Mutations in a nanobody modelled against an Lrp/AsnC family transcriptional regulator

Target, from Thermoprotei (possibly a single domain of the protein): MEAVLLINCIPGKEDEISQKLRTLPWVKVVYLVYGTYDIVVVIDVPTRDDLRTLVTKHIRGINGILSTTTLLVYERYEGLSV

Starting nanobody (VHH, 124 residues): EVQLVESGGGLVRAGGSLRLSCAASLRSSDLEILNMGWFRQDPGKEREFVAAIAFDINATSYPDSVKGRFTISKDNARNAVYLQMNNLKPEDTAVYYCAVYVYNEDTGRSEYYWGQGTQVTVSS

Co-folded model of the target and the binder:
């Protein structure tokens, strides 16, 4: 199953946190973004229980993360561009 | 604190096999292993992810470059992981670093700890 995590962190820690996130199993991509959130992570895990454990222990345990919001993906469409 | 003991590297001909081992010793009951695995690196390049296995959930991960050739397994009782590397190619030559991702219940923090590295050399 796929999920999108919206992350806020301590200012100045974005790159450090993103490099840690890249090394975690099940992390597909890490985006550093402007706006309301600092980091967006796409993950793919087998089960909903696995997702809960990943968020609570693997991700929220990273020093400098202030908040995480989990968006469960129920449908995904590929763009039709070239 | 976390200590890692790595073994199993060496020199092998292309098409051969090697098995790497890594065991973690945790110094505090506040520490929990979340996952363990390997990265590999040539000098002057970035470390490349090779394999990981979770201890608290039932999941493994491999990049396409090693899928079907490498298999990671674990022994939770011994805090150990094993990487079976089959059908080795010269491109697999690198220093392989064991990595353990540890959650500290006292602080709520999670951090990586790294082994000293094990040379794997695949001759053609």
């Amino acid at each position: 199953m796929e999920a999108v995590l919206l992350i806020n962190c301590i200012p100045g820690k974005e790159d450090e946190i993103s490099q840690k996130l890249r090394t975690l199993p099940w992390v597909k991509v890490v985006y550093l973004v402007y706006g309301t959130y600092d980091i967006v992570v796409v993950i793919d895990v087998p089960t909903r229980d696995d997702l809960r454990t990943l968020v609570t222990k693997h991700i929220r345990g990273i020093n400098g993360i202030l908040s995480t919001t989990t968006l469960l993906v129920y449908e995904r469409y590929e763009g039709l561009s070239v | 604190e976390v200590q890692l003991v790595e073994s199993g590297g060496g020199l092998v001909r292309a098409g051969g096999s090697l098995r790497l081992s890594c065991a973690a010793s945790l110094r505090s009951s506040d520490l929990e292993i979340l996952n363990m695995g390997w990265f590999r690196q040539d000098p002057g390049k970035e470390r490349e992810f090779v394999a990981a296995i979770a201890f608290d959930i039932n999941a493994t991960s491999y990049p396409d470059s090693v899928k079907g050739r490498f298999t990671i397994s674990k022994d939770n009782a011994r805090n150990a992981v094993y990487l079976q590397m089959n059908n080795l190619k010269p491109e697999d030559t690198a220093v392989y670093y064991c990595a353990v991702y540890v959650y500290n219940e006292d602080t709520g923090r999670s951090e990586y700890y790294w082994g000293q590295g094990t040379q794997v050399t695949v001759s053609s």

The site considered here comprises target residues K20, R22, T23, D50, T53, L54, K57, H58, R60 and G61 in helices, V45 in a strand, and L24, P25, W26, P46, I62 and N63 in loops. Numbering is sequential along each chain and follows no antibody scheme. All structures and outcomes are computed predictions, not measurements, and real binding may differ. Each mutant is built on and compared with the current lead, initially the starting nanobody, for which the model finds no reliable pose.

R109E+S110Y changes neighbouring CDR3 residues, neither with a known contact. Under these mutations, predicted affinity goes down. The mutant also lacks a reliable pose, so the effects of the charge reversal and the added ring cannot be traced.

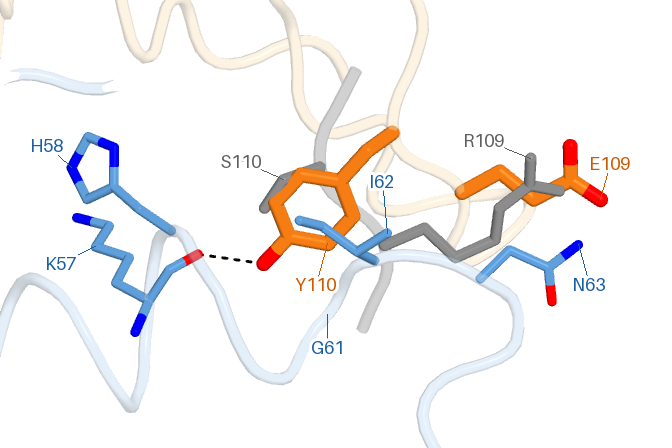
R109E+S110Y near target K57, H58, G61, I62 and N63, with old side chains gray, new ones orange and target residues blue. These views use one predicted model apiece and draw its polar contacts as dashes; only those that persist from model to model count as bonds in the text.

E32L+S110F+Y112L puts hydrophobic side chains at CDR1 and CDR3 positions whose partners are undefined. Checked in silico, it looks like a downgrade. The added hydrophobicity does not settle the nanobody on the target.

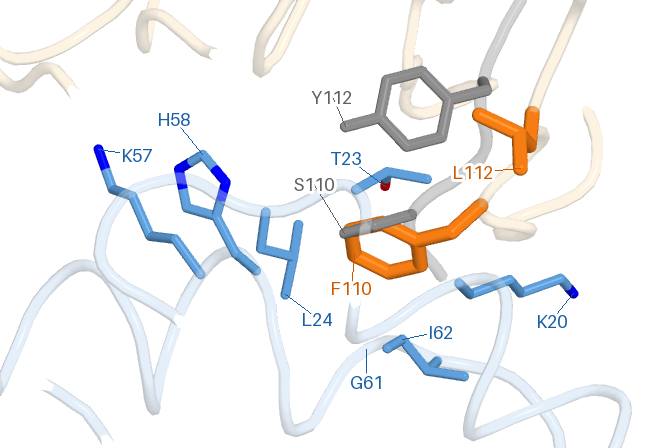
S110F and Y112L near target K20, T23, L24, K57, H58, G61 and I62.

D56I+Y112F removes a CDR2 carboxylate and a CDR3 hydroxyl, again with no assignable contacts. The predicted effect is a probable impairment. Placement stays uncertain and offers no explanation.

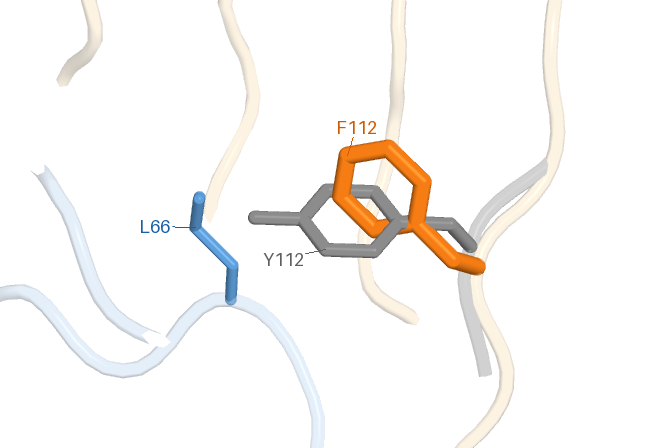
Y112F and target L66, with the old binder superposed on the new pose.

Y112L alone exchanges the unplaced CDR3 tyrosine for leucine. Relative to the current lead, it is predicted to make a poorer binder. This suggests that tyrosine is preferable here, although without a trustworthy pose the evidence is weak.

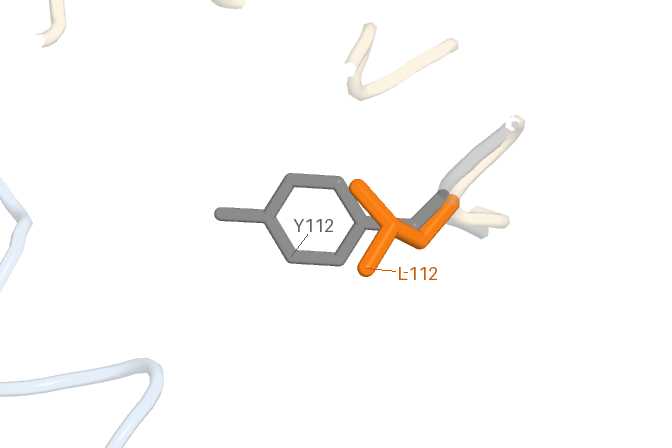
Y112L, with the old binder superposed on the new pose and no target residue close enough to draw.

L34V+Y112L pairs that mutation with a shorter side chain in CDR1, where L34 has no defined partner. Modelled with the target, the mutant is seemingly a weaker binder. No dependable interface emerges, and valine evidently does not offset Y112L.

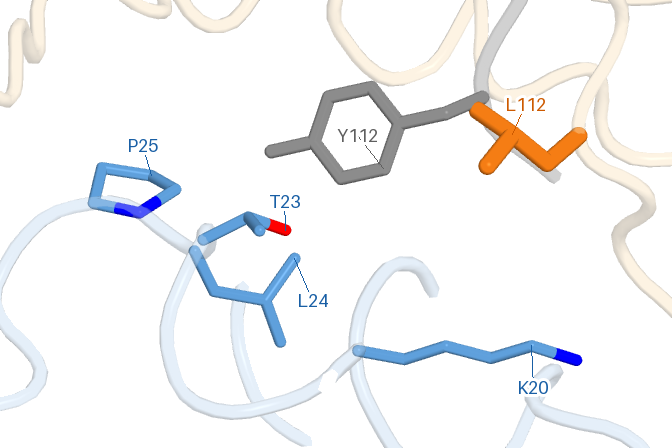
Y112L near target K20, T23, L24 and P25.

L34V+D56T puts small, β-branched residues at CDR1 and CDR2 positions with no established contacts. Grafting it onto the current lead is expected to loosen its grip. The pose remains unresolved, and the starting nanobody stays the lead.

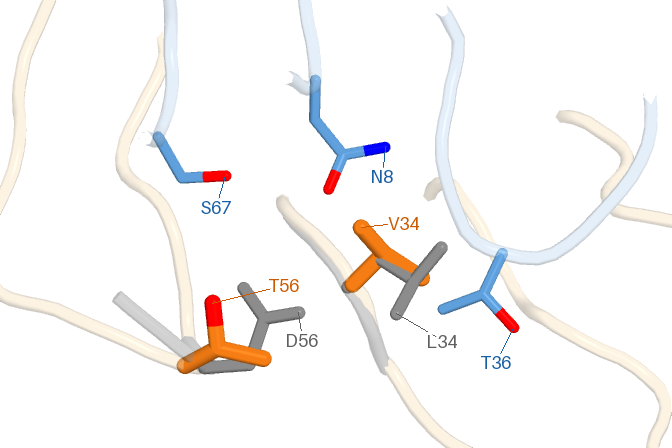
L34V+D56T near target N8, T36 and S67, with the old binder superposed on the new pose.

G108E+R109L replaces a glycine and an arginine in CDR3, neither yet placed against the target. Under these mutations, predicted affinity goes up, and the mutant becomes the current lead. A confident pose appears, with binder L109 resting on target N63 and binder E108 grazing target R60 and G61. A more negative loop may suit this lysine- and arginine-bearing surface. However, R109E+S110Y also removed the arginine without benefit, so charge is not the whole story, and neither mutation is tested alone.

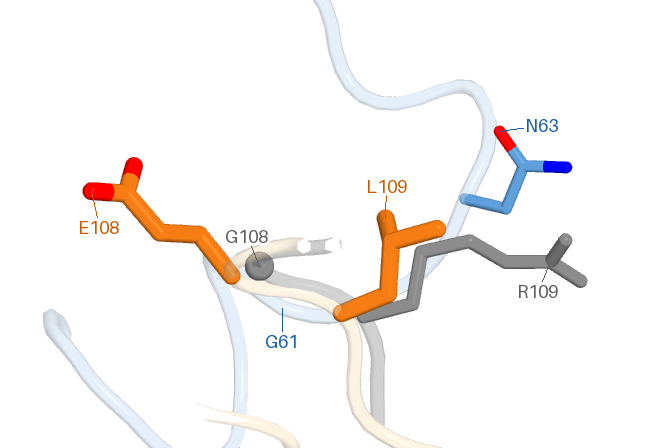
G108E+R109L beside target G61 and N63.

E32Y+L34I+Y101E alters residues that now have partners. In CDR1, E32 forms a salt bridge with target K57, and L34 lies against target K57 and H58. In CDR3, Y101 contacts target L24 and H58 and hydrogen bonds to the latter's backbone. Checked in silico, the mutant looks like a downgrade, and its pose is no longer reliable. Losing the salt bridge or placing a charge beside target L24 could each be responsible, as could the altered branching at position 34.

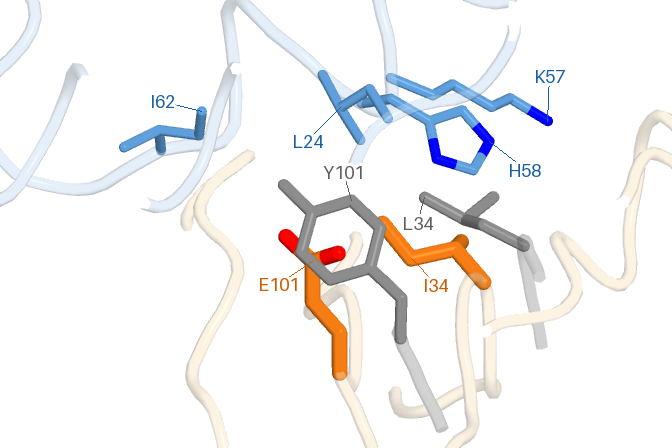
L34I and Y101E near target L24, K57, H58 and I62.

N35F replaces a CDR1 asparagine that rests on target P25. The predicted effect is a large improvement, and the mutant becomes the current lead. The phenyl ring spreads across target L24, P25, W26 and H58, a largely nonpolar patch that probably suits it better than an amide. Elsewhere, framework E46 gains a salt bridge with target R22, framework F49 meets target P25, and CDR2 A59 meets target P46, suggesting that the nanobody seats more closely.

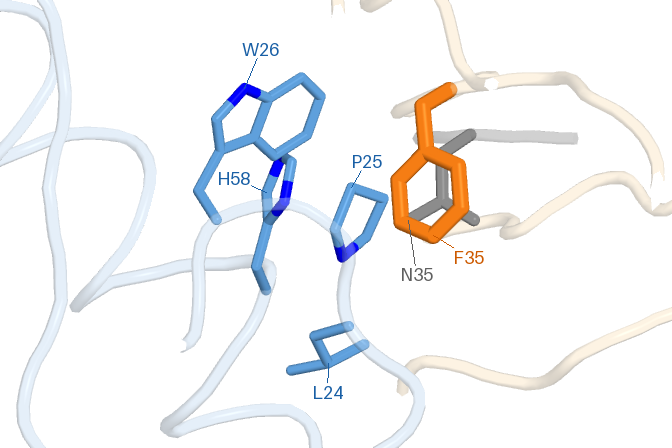
N35F against target L24, P25, W26 and H58.

N58H+E111D changes CDR2 N58, which only brushes target P46 and D50, and CDR3 E111, which forms a salt bridge with target K20. Relative to the current lead, it is predicted to make a better binder and is carried forward. Both new residues keep the old contacts. The backbone of binder T60 gains a hydrogen bond to target W26, and binder Y112 takes over from Y101 in packing against target K20, while binder S110 loses a backbone hydrogen bond to that lysine. The gain may come from this resettling, but the contacts do not single out either mutation.

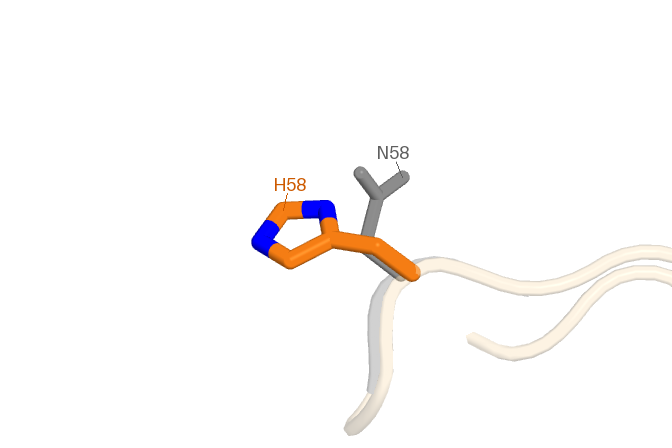
N58H, with no target residue close enough to draw.

A59Y+S110K enlarges two small residues. Binder A59 sits against target W26 and P46, while binder S110 lies on target G61 and hydrogen bonds to the backbones of target K57 and G61. Modelled with the target, the mutant is seemingly a far weaker binder, with no credible pose. Tyrosine may not fit the space at position 59, and lysine would bring positive charge near target K57 and R60. Either could account for the loss.

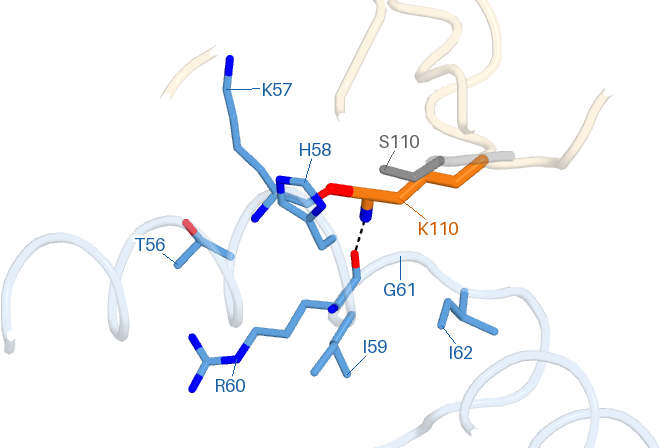
S110K near target T56, K57, H58, I59, R60, G61 and I62.

S110N makes a milder change to the serine that holds the target backbone at K57 and G61. Grafting it onto the current lead is expected to loosen its grip. Asparagine keeps those bonds and adds one to the backbone of target H58. However, binder F35 leaves target H58, binder Y103 leaves target K57, and binder D111 loses its salt bridge with target K20. In this background, accommodating the larger residue apparently costs more than the new bond returns.

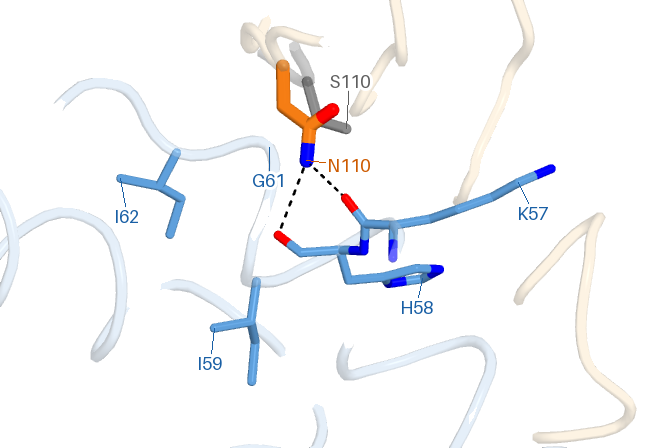
S110N near target K57, H58, I59, G61 and I62.

I57Y+S110N combines that serine replacement with a change to CDR2 I57, which nestles against target W26, D50 and T53. Under these mutations, predicted affinity goes down sharply. Binder N110 bonds as in the single mutant, but Y57 retains only target D50 and T53. Binder D56 stops packing on target T53 and H58, and binder T60 loses its bond to target W26, which points to a disturbed CDR2.

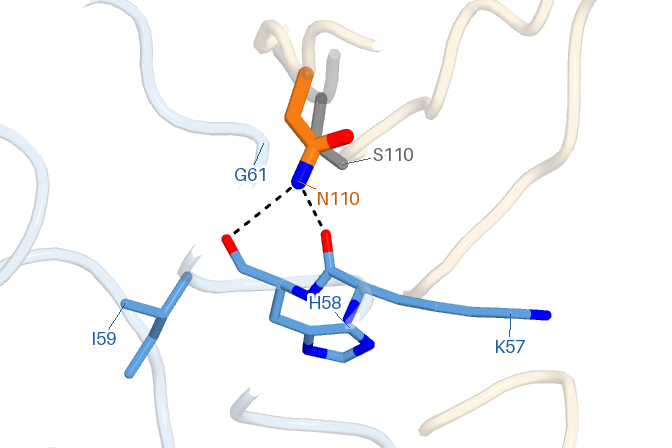
S110N, in the I57Y+S110N mutant, near target K57, H58, I59 and G61.

I57Y alone tests the isoleucine that contacts target W26, D50 and T53. Checked in silico, it looks like a large downgrade. Binder residues 57 and 60 again lose target W26, and binder D56 no longer packs on target H58. The tyrosine is therefore sufficient for a large predicted loss, probably because its ring is too bulky for this recess.

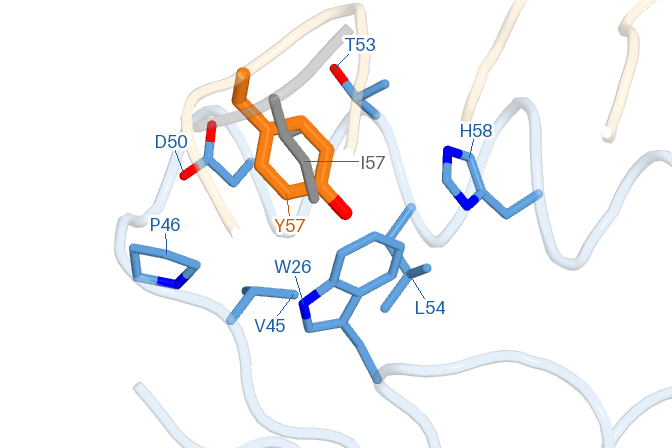
I57Y among target W26, V45, P46, D50, T53, L54 and H58.

A54G+Y101L+S110N changes CDR2 A54, which lies on target W26, along with Y101, the partner of target L24 and H58, and S110, bonded to the target backbone at K57 and G61. The predicted effect is a probable improvement, and the mutant becomes the current lead. Binder G54 and L101 make only glancing contact, whereas N110 keeps the serine's bonds and adds others to target K20 and the backbone of target H58. Binder I57 extends to target L54 and H58, and the backbone of binder H58 bonds to target D50. Some packing is lost, by binder F35 on target L24 and H58 and by binder D56 on target H58. Since S110N alone is unfavorable, the smaller residues may give the loops room to settle, though their separate roles are unknown.

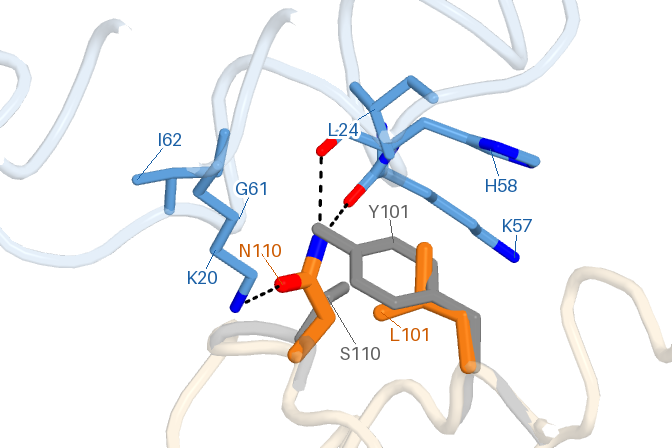
Y101L and S110N near target K20, L24, K57, H58, G61 and I62.

F35L+L101I replaces the ring lying on target P25 and W26 and the leucine skimming target K20, L24 and H58. Relative to the current lead, it is predicted to make a poorer binder. Binder L35 keeps both partners, while I101 merely grazes target T23. Binder D56 and A59 pick up target H58 and P25, respectively, but binder F49 and A52 leave target P25, and the salt bridge from binder E46 to target R22 breaks. The framework contacts lost are those that arrived with N35F, so the ring may help seat the framework, although L101I could contribute.

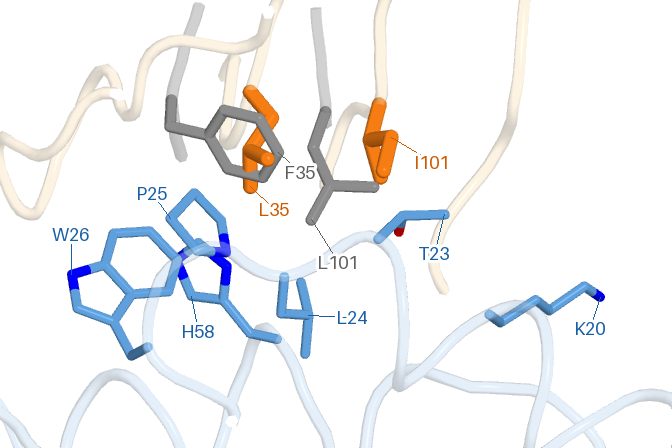
F35L+L101I near target K20, T23, L24, P25, W26 and H58.

I57L substitutes an isomer for the isoleucine now touching target W26, D50, T53, L54 and H58. Modelled with the target, the mutant is seemingly no different as a binder, and the lead is unchanged. Leucine keeps all these partners except target T53, while binder T60 bonds to target W26 and binder L101 packs on target H58. The recess appears to accept either aliphatic shape of this size.

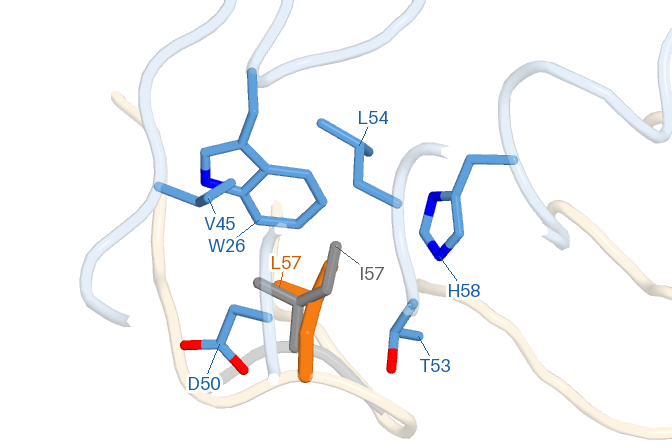
I57L among target W26, V45, D50, T53, L54 and H58.

The best design overall carries N35F+A54G+N58H+Y101L+G108E+R109L+S110N+E111D. It has a confidently modelled interface and is predicted to bind far better than the starting nanobody.

Final sequence: EVQLVESGGGLVRAGGSLRLSCAASLRSSDLEILFMGWFRQDPGKEREFVAAIGFDIHATSYPDSVKGRFTISKDNARNAVYLQMNNLKPEDTAVYYCAVLVYNEDTELNDYYWGQGTQVTVSS

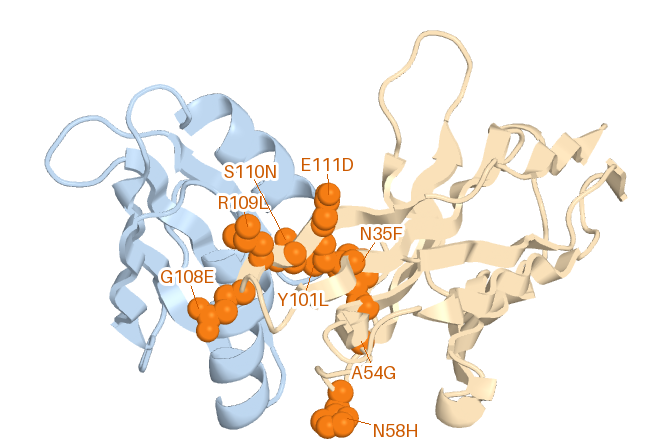
The final complex, with the target pale blue, the binder pale orange and side chains that differ from the start shown as orange spheres.

The predictions favor a binder that covers target P25 and W26 with nonpolar side chains. The clearest preferences are phenylalanine at binder position 35, flanked on this patch by F49, A52 and a small residue at 59, and isoleucine or leucine at 57 in the recess between target W26, D50, L54 and H58. Around this core, they favor acidic binder residues opposite basic target ones, E32 against K57 and E46 against R22, with binder L34 also supporting target K57 and H58. In CDR3, the favored arrangement has L109 on target N63, Y112 packing on target K20 and bonding to target T23, and a small polar residue at 110 bonding to the target backbone. Asparagine is favored there only in the company of G54 and L101. Tyrosine at 57 and leucine at 112 are disfavored on their own, the latter on uncertain poses. Tyrosine at 59, bulky or basic residues at 110, and loss of the acids at 32 and 56 also appear best avoided, although they are tested only in combination.